The binder covered an exposed strand and the neighboring helices and loops of a sensor histidine kinase from Bradyrhizobium sp. SRL28. This surface offered backbone groups for strand pairing, hydrophobic side chains for packing, and charged residues around them.

Target sequence: ATLTNAQAALRWLSSQPPNLEEVRQTLDHIVNDAKRAGEVINQIRALIKKAPARKDSIDVNNTILDVIALIRSEVLRHGVSLQTDLATGLPLIKGDHVELQQVILNLILNAVEAMSCVDEEARELRISTNTDTSNGVLFAARDTGPGLDPT

Starting minibinder, 68 residues: SFNINPEGFEEYDEEYGLYYDLEHMRLLVIGENERLLFLFIEEPTEEQVQAAIERAREIYEEAVAEAQ

The predicted pose of the binder on its target:
């Protein structure tokens, strides 16, 4: 719904004369949709916190490979070259496998989106894991986009 | 500028793109072209969090130097 509303707002801005009232109404819908999505997520989060925590031993590399299998066609559709460098011998992490998948998925999808303005032949995403010196696993997603914060 | 702040992370230092989630023992660092997720085996000490931040800063500085 948010994408559809944004596209409608762009059409109203392109009208001659621009239809500013429809733009305002469409923007209100986008804000309300975003607010509702945030409220729903907060409600789900609260319900999850009341439930017993699920703590499994997680092989981070397996979690990453599951996510890659899920998104491979989307990555290819965006013309992104995907490379992996996953270390062996990583310690197991306690947590919820599905929840960690969602975090990793979001990080990868945002990296892919950040490259949408880069020439397709230059789009590369490198995913790596390694052991850090502080007793854990470091996941890194490196992209060839223009950067996230030029402020 | 766009960045991602996945649900469950509290902002630690927005200027450096640092977020943490102690419930899940995670530190997230969002740089220009890198997204770093530190996954700790157990609840990290303050020293371990600071070490991860310093490592993330080193990685960021290396990335900036290579872009030159």
């Amino acid at each position: 719904a948010t994408l559809t509303n944004a596209q409608a707002a762009l059409r109203w801005l392109s009208s001659q004369p621009p239809n500013l009232e429809e733009v305002r109404q469409t923007l209100d819908h986008i804000v309300n949709d975003a607010k509702r999505a945030g409220e729903v997520i907060n409600q789900i989060r609260a319900l999850i916190k009341k439930a017993p925590a699920r703590k499994d031993s997680i092989d981070v590399n397996n979690t990453i490979l599951d996510v890659i299998a899920l998104i491979r066609s989307e990555v290819l559709r965006h013309g992104v070259s995907l490379q992996t460098d996953l270390a062996t011998g990583l310690p197991l992490i306690k947590g919820d496998h599905v929840e960690l998948q969602q975090v990793i998925l979001n990080l990868i999808l945002n990296a892919v989106e950040a490259m949408s303005c880069v020439d397709e032949e230059a789009r590369e995403l490198r995913i790596s894991t390694n052991t850090d010196t502080s007793n854990g696993v470091l996941f890194a997603a490196r992209d060839t986009g223009p950067g996230l914060d030029p402020t | 500028s766009f960045n991602i702040n996945p649900e469950g992370f509290e902002e630690y230092d927005e200027e450096y793109g640092l977020y943490y989630d102690l419930e899940h023992m995670r530190l997230l660092v969002i740089g220009e072209n890198e997204r770093l997720l530190f996954l700790f085996i157990e609840e990290p000490t303050e020293e371990q969090v600071q070490a991860a931040i310093e490592r993330a800063r080193e990685i960021y500085e290396e990335a900036v130097a290579e872009a030159q």

All structures and binding outcomes described here were computed, and none was measured. At the start, the binder's fourth strand lay along the target strand, with binder Arg35, Leu37 and Leu39 making backbone hydrogen bonds to target Ala141, Phe139 and Val137, respectively. Each variant was built on the best design so far, and its mutations were carried forward only where stated.

## Variant 1

Against the target, the Leu28Trp + Phe38His + Gln48Thr form was predicted to perform far worse than the starting design. Trp28, in the third strand, still touched target Leu107. His38, in the fourth, traded hydrophobic contact with target Leu138 for a hydrogen bond to Asp132 and contact with Gly136. In the binder helix, the shorter Thr48 lost glutamine's hydrogen bond to target Asn135. The salt bridge from binder Arg26 to target Glu99 also disappeared, leaving several possible causes.

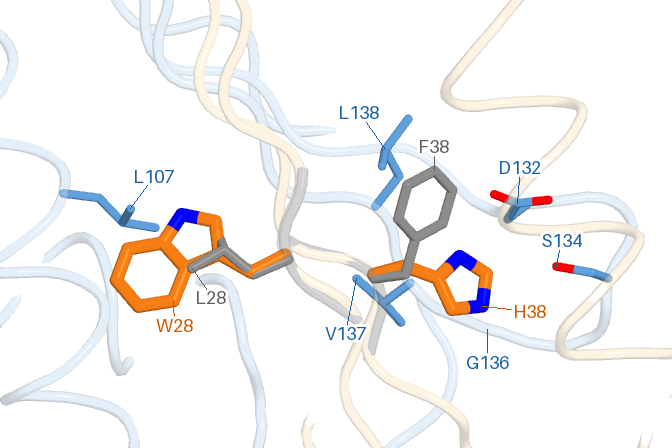
Phe38His and Leu28Trp, with old side chains gray, new ones orange, and target residues including Leu107, Asp132 and Leu138 blue. In every panel, a dashed line is a polar contact in that particular model; the text goes by what most predictions agree on, which may be fewer bonds.

## Variant 2

Introducing Leu39Lys into the binder sharply lowered its predicted affinity. Leucine had nestled among target Val60, Ile93 and Leu100. Lysine kept the backbone bond but reached only Ile93 of those three, and binder Leu37 lost target Leu107. Placing a charge in this hydrophobic pocket was probably costly.

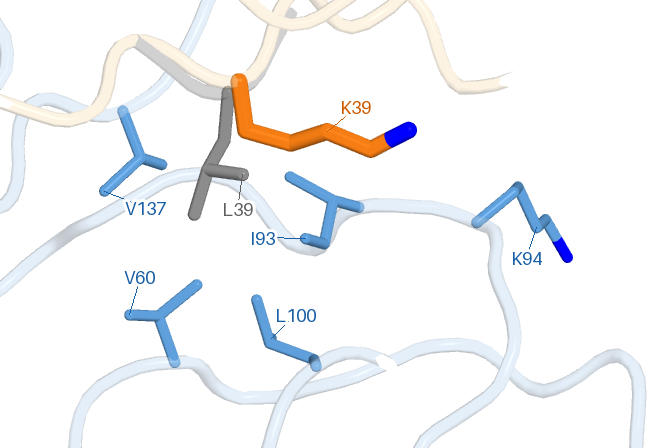
Leu39Lys with target Val60, Ile93, Leu100 and Val137.

## Variant 3

The computed verdict on Tyr19His + Glu34Met was a gain in affinity. In the fourth strand, Met34 still lay against target Arg142 but lacked glutamate's salt bridge, suggesting that the charge pairing was dispensable. Position 19, in the second strand, had no steady contact before or after. The binder shifted, and the contacts did not explain the gain. Both mutations were carried forward.

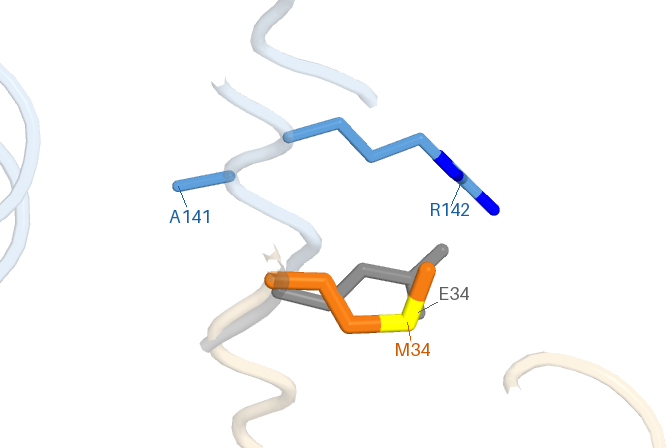
Glu34Met with target Ala141 and Arg142.

## Variant 4

Modelled binding for Gly8Ala + Arg35Tyr + Leu39Ile showed a loss relative to the best design so far. Neutral Tyr35 gave up arginine's salt bridge to target Asp143 and its contact with Ala111. Ile39, which branches closer to the backbone than leucine, no longer reached target Leu100. Loop position 8 made no steady contact in either form. Either strand mutation could have outweighed the contacts gained elsewhere as the binder moved.

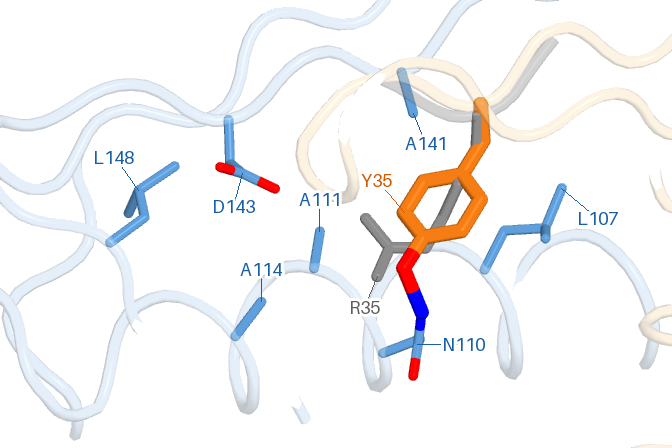
Arg35Tyr with target Leu107, Asn110, Ala111 and Asp143.

## Variant 5

The sequence containing Asn33Leu + Leu39Tyr + Arg55Gln was predicted to bind far more loosely. It could not be placed reliably, so only the old contacts offered clues. Loop residue Asn33 had hydrogen-bonded to target Asp143 and Gly145, Leu39 had occupied the hydrophobic pocket, and helix residue Arg55 had formed a salt bridge with target Asp132. Any of the three changes could have been disruptive.

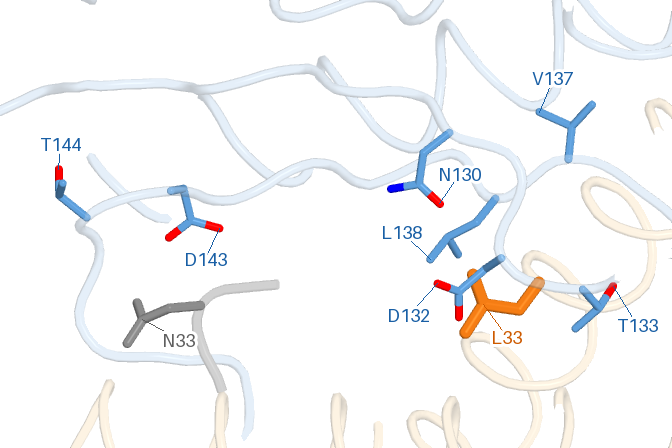
Asn33Leu, with the variant overlaid on the earlier pose, and target residues including Asp132, Asp143 and Thr144.

## Variant 6

The Ile41Lys mutant was expected to bind about as well as the best design so far. In the loop after the fourth strand, lysine kept the backbone bond and packing with target Asn135 but lost Pro91. Lysine was tolerated here, unlike at position 39, perhaps because its charged tip could stay in water.

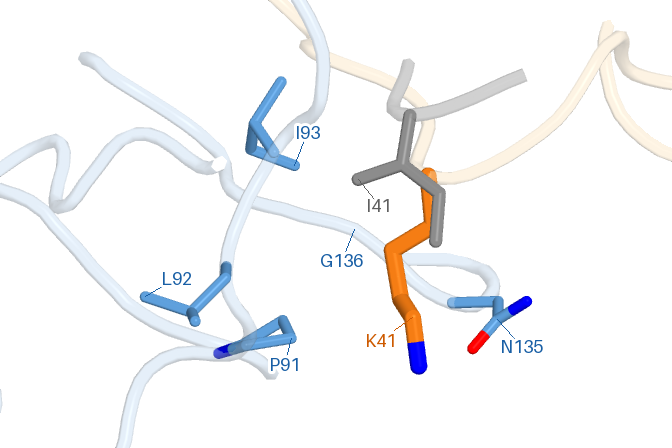
Ile41Lys with target Pro91 and Asn135, the old binder overlaid on the new pose.

## Variant 7

The Glu32Met + Ile41Trp form performed worse against the target in the predictions. Glu32 had rested on target Gly147, whereas methionine at this loop position only grazed it. Bulky Trp41 left target Pro91 and Asn135 for Ser57, Leu92, Ile93 and Lys94, giving up a backbone bond. The binder shifted, and its Arg55 stopped packing against target Asp132. The new contacts apparently did not make up for the old ones.

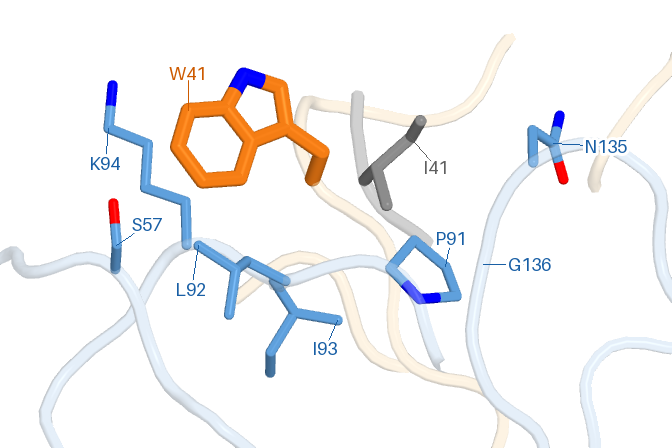
Ile41Trp with target Ser57, Pro91, Ile93, Lys94 and Asn135.

## Variant 8

Introducing Glu7Asp left predicted affinity about the same. Neither side chain in this loop held a steady target contact. Although the binder moved, shortening the residue while keeping its charge seemed to matter little.

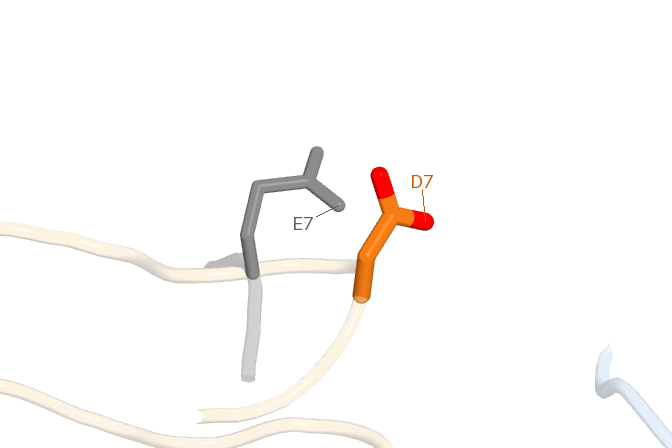
Glu7Asp, the old binder overlaid on the new pose, with no target residue near enough to draw.

## Variant 9

For Tyr16Asn + Arg35Phe + Pro44Asn, the prediction was a large loss in affinity. Loop positions 16 and 44 made at most glancing contact before or after. Phe35 kept the backbone bond and touched target Val40, Leu107 and Ala111, but could not form the salt bridge to Asp143. The binder shifted and gained packing through its Ile30. As with tyrosine at 35, the missing charge was a plausible cause, though neither replacement was tested alone.

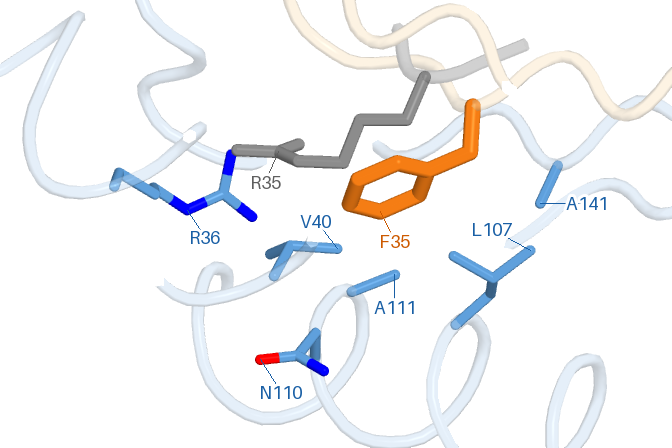
Arg35Phe with target Val40, Leu107 and Ala111, the old binder overlaid on the new pose.

## Variant 10

Computed binding for Gly31Lys was roughly level with the best design so far. Glycine had made no steady contact from this loop, while lysine formed a salt bridge to target Asp149 in a shifted pose. The attraction may have been offset by the cost of displacing water and restraining a flexible side chain.

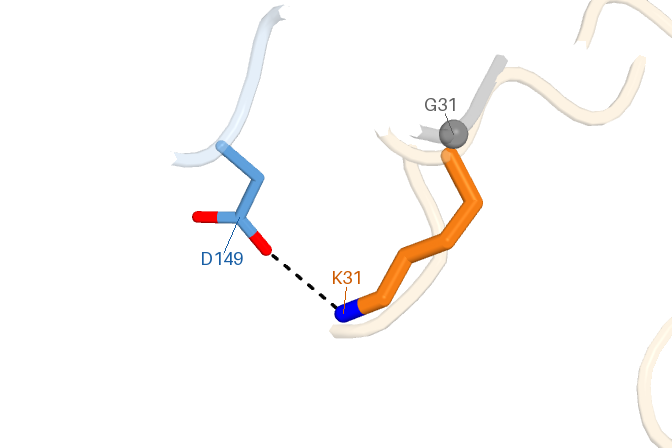
Gly31Lys with target Asp149.

## Variant 11

The sequence containing Leu37Phe was modelled as binding more loosely. From the middle of the pairing strand, the ring retained leucine's contacts with target Leu107 and Phe139 and added Leu100 and Val103. However, the binder shifted, its Leu39 lost target Val60, and its Arg26 lost the salt bridge to target Glu99. Accommodating the larger residue probably disturbed its neighbors.

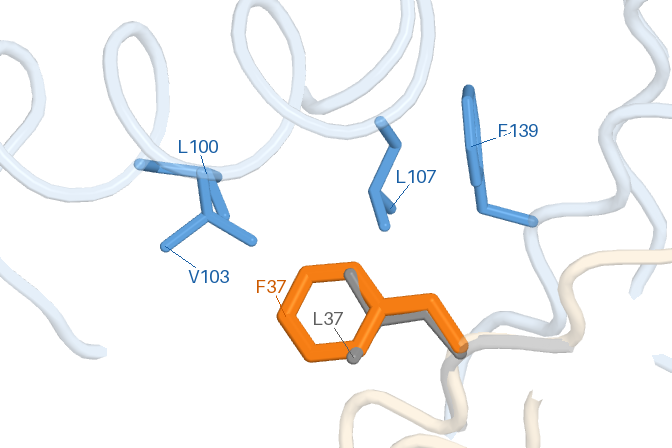
Leu37Phe with target Leu100, Val103, Leu107 and Phe139, the old binder overlaid on the new pose.

## Variant 12

The Tyr12Phe + Asp21Leu + Ile41Lys mutant was expected to bind more avidly than the best design so far. In the first strand, Phe12 lost tyrosine's contact with target Asn106. Position 21, in the second, had no steady contact either way. Lys41 touched target Pro91 and Asn135 without the earlier backbone bond. As the pose changed, binder Leu39 gained packing with target Val137, and binder Phe40 moved from target Asn135 to Ser134.

Ile41Lys alone had made little difference, pointing to the other mutations or the combination, but the contacts gave no clear reason. All three were carried forward.

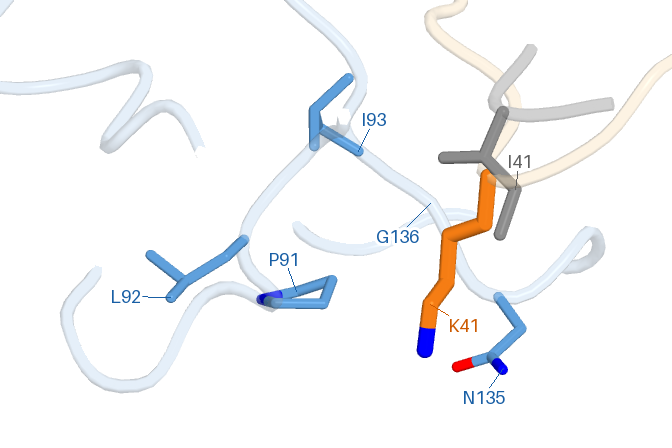
Ile41Lys with target Pro91, Ile93 and Asn135, the old binder overlaid on the new pose.

## Variant 13

Against the target, the Asn33His + Gln48Asn form was predicted to fare far worse. No reliable placement emerged. Asn33 had made a backbone bond to target Asp143 and fitted against Asp143, Gly147 and Leu148, while Gln48 had only brushed target Ser134. A poorly fitting histidine ring was therefore the likelier explanation, though unproven.

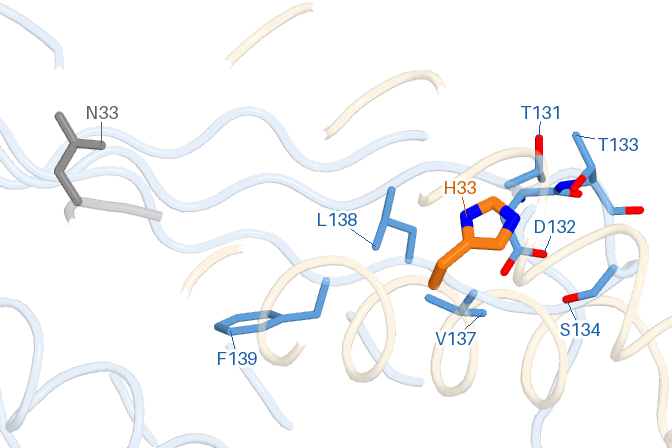
Asn33His, with the variant overlaid on the earlier pose, and target residues including Asp132, Ser134 and Leu138.

## Variant 14

Introducing Leu37Tyr greatly lowered computed affinity. Leucine had sat against target Val103, Leu107 and Phe139, but the variant's position was too uncertain to assign contacts. Tyrosine probably combined phenylalanine's excess bulk with the cost of burying a hydroxyl among hydrophobic groups.

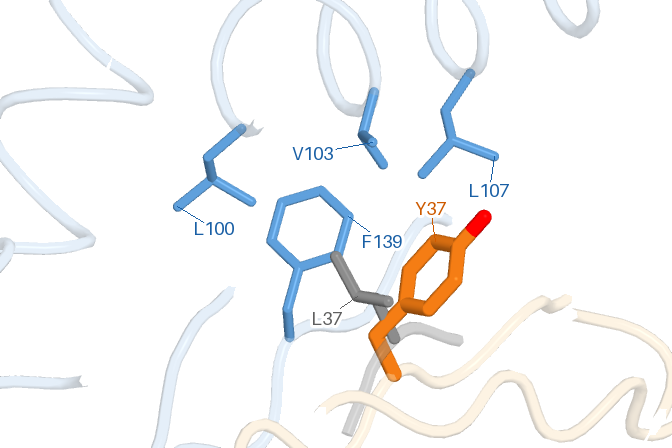
Leu37Tyr with target Leu100, Val103, Leu107 and Phe139.

## Variant 15

The modelled result for Phe2Leu + Phe38Trp + Phe40Trp was a large drop in affinity. Loop position 2 remained without steady contact, and Trp38 kept target Leu138. Loop residue Trp40 replaced packing against target Ser134 with scattered light touches. Binder Leu39 and Lys41 lost packing with target Val137 and Pro91, respectively, while binder Glu32 gained contacts but approached the like-charged target Asp33. The larger rings may have unsettled the end of the pairing strand.

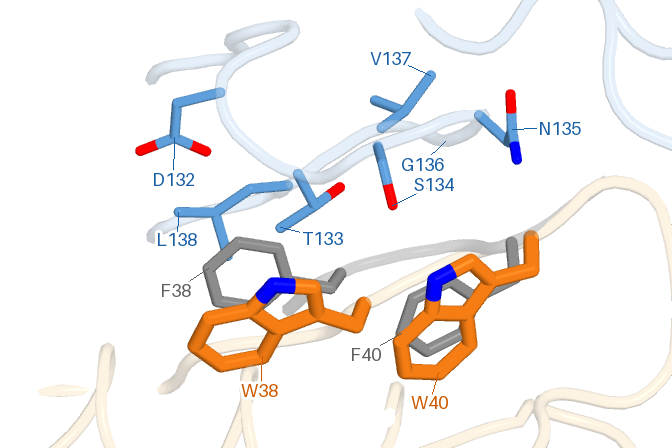
Phe40Trp and Phe38Trp with target Ser134, Asn135, Gly136 and Leu138.

## Variant 16

Predicted binding for Met25Gly showed a gain over the best design so far. Methionine had only brushed target Lys94, and glycine made no steady contact. Elsewhere, binder Ile30 gained packing with target Ile41 and binder Glu32 hydrogen-bonded to target Thr2, although binder Leu39 lost packing with target Val137. Glycine permits backbone angles that other residues disfavor, so it may have eased the loop before the third strand. The mutation was kept.

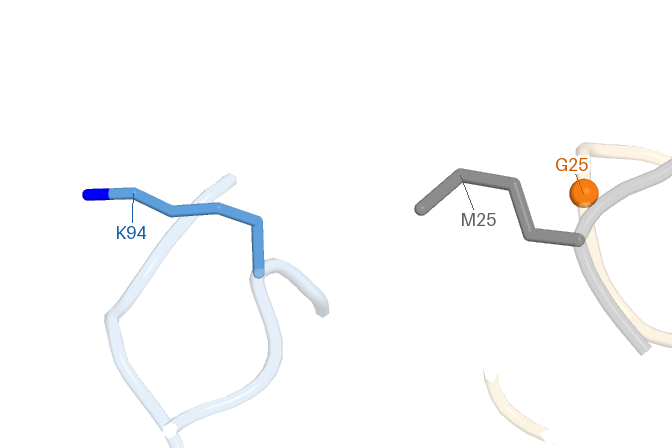
Met25Gly with target Lys94.

## The resulting design

Variant 16 was the best overall, with this sequence: SFNINPEGFEEFDEEYGLHYLLEHGRLLVIGENMRLLFLFKEEPTEEQVQAAIERAREIYEEAVAEAQ

It carried Tyr12Phe + Tyr19His + Asp21Leu + Met25Gly + Glu34Met + Ile41Lys and was predicted to bind far better than the start. In its confidently modelled interface, binder His19 lay against target Ala37 and Ile41, and binder Leu21 against target Arg45, contacts absent when those mutations first appeared.

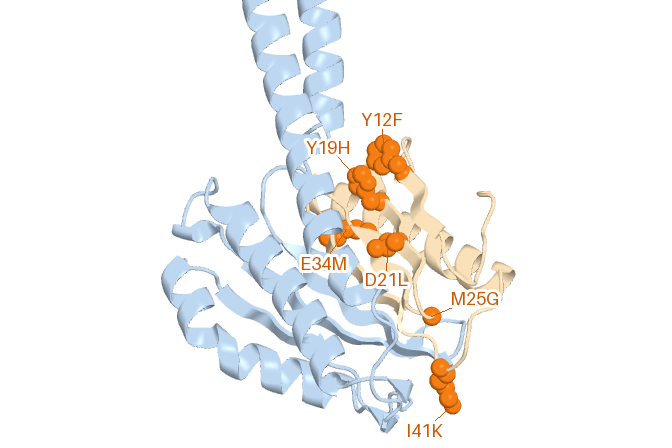
The whole complex, with the target pale blue, the binder pale orange, and side chains that differ from the start as orange spheres.

## What the target wants

The predictions favored a binder strand paired with target Val137 to Ala141. Along it, they preferred leucine at 37 against target Phe139, leucine at 39 among target Val60, Ile93 and Leu100, and, on less direct evidence, a long, positive arginine at 35 and a compact, polar asparagine at 33 beside target Asp143. The best design also retained the salt bridge from binder Arg26 to target Glu99. Around this core, glycine was favored at 25, lysine was tolerated at 41, and position 34 did not need a charge.

The predictions argued against a positive charge at 39 and aromatic rings at 37. Variants with aromatics at 35 or tryptophan at 38, 40 or 41 also fared poorly, though always alongside other mutations. Added contacts alone did not ensure a predicted gain, and every improvement left Asn33, Arg35, Leu37 and Leu39 in place.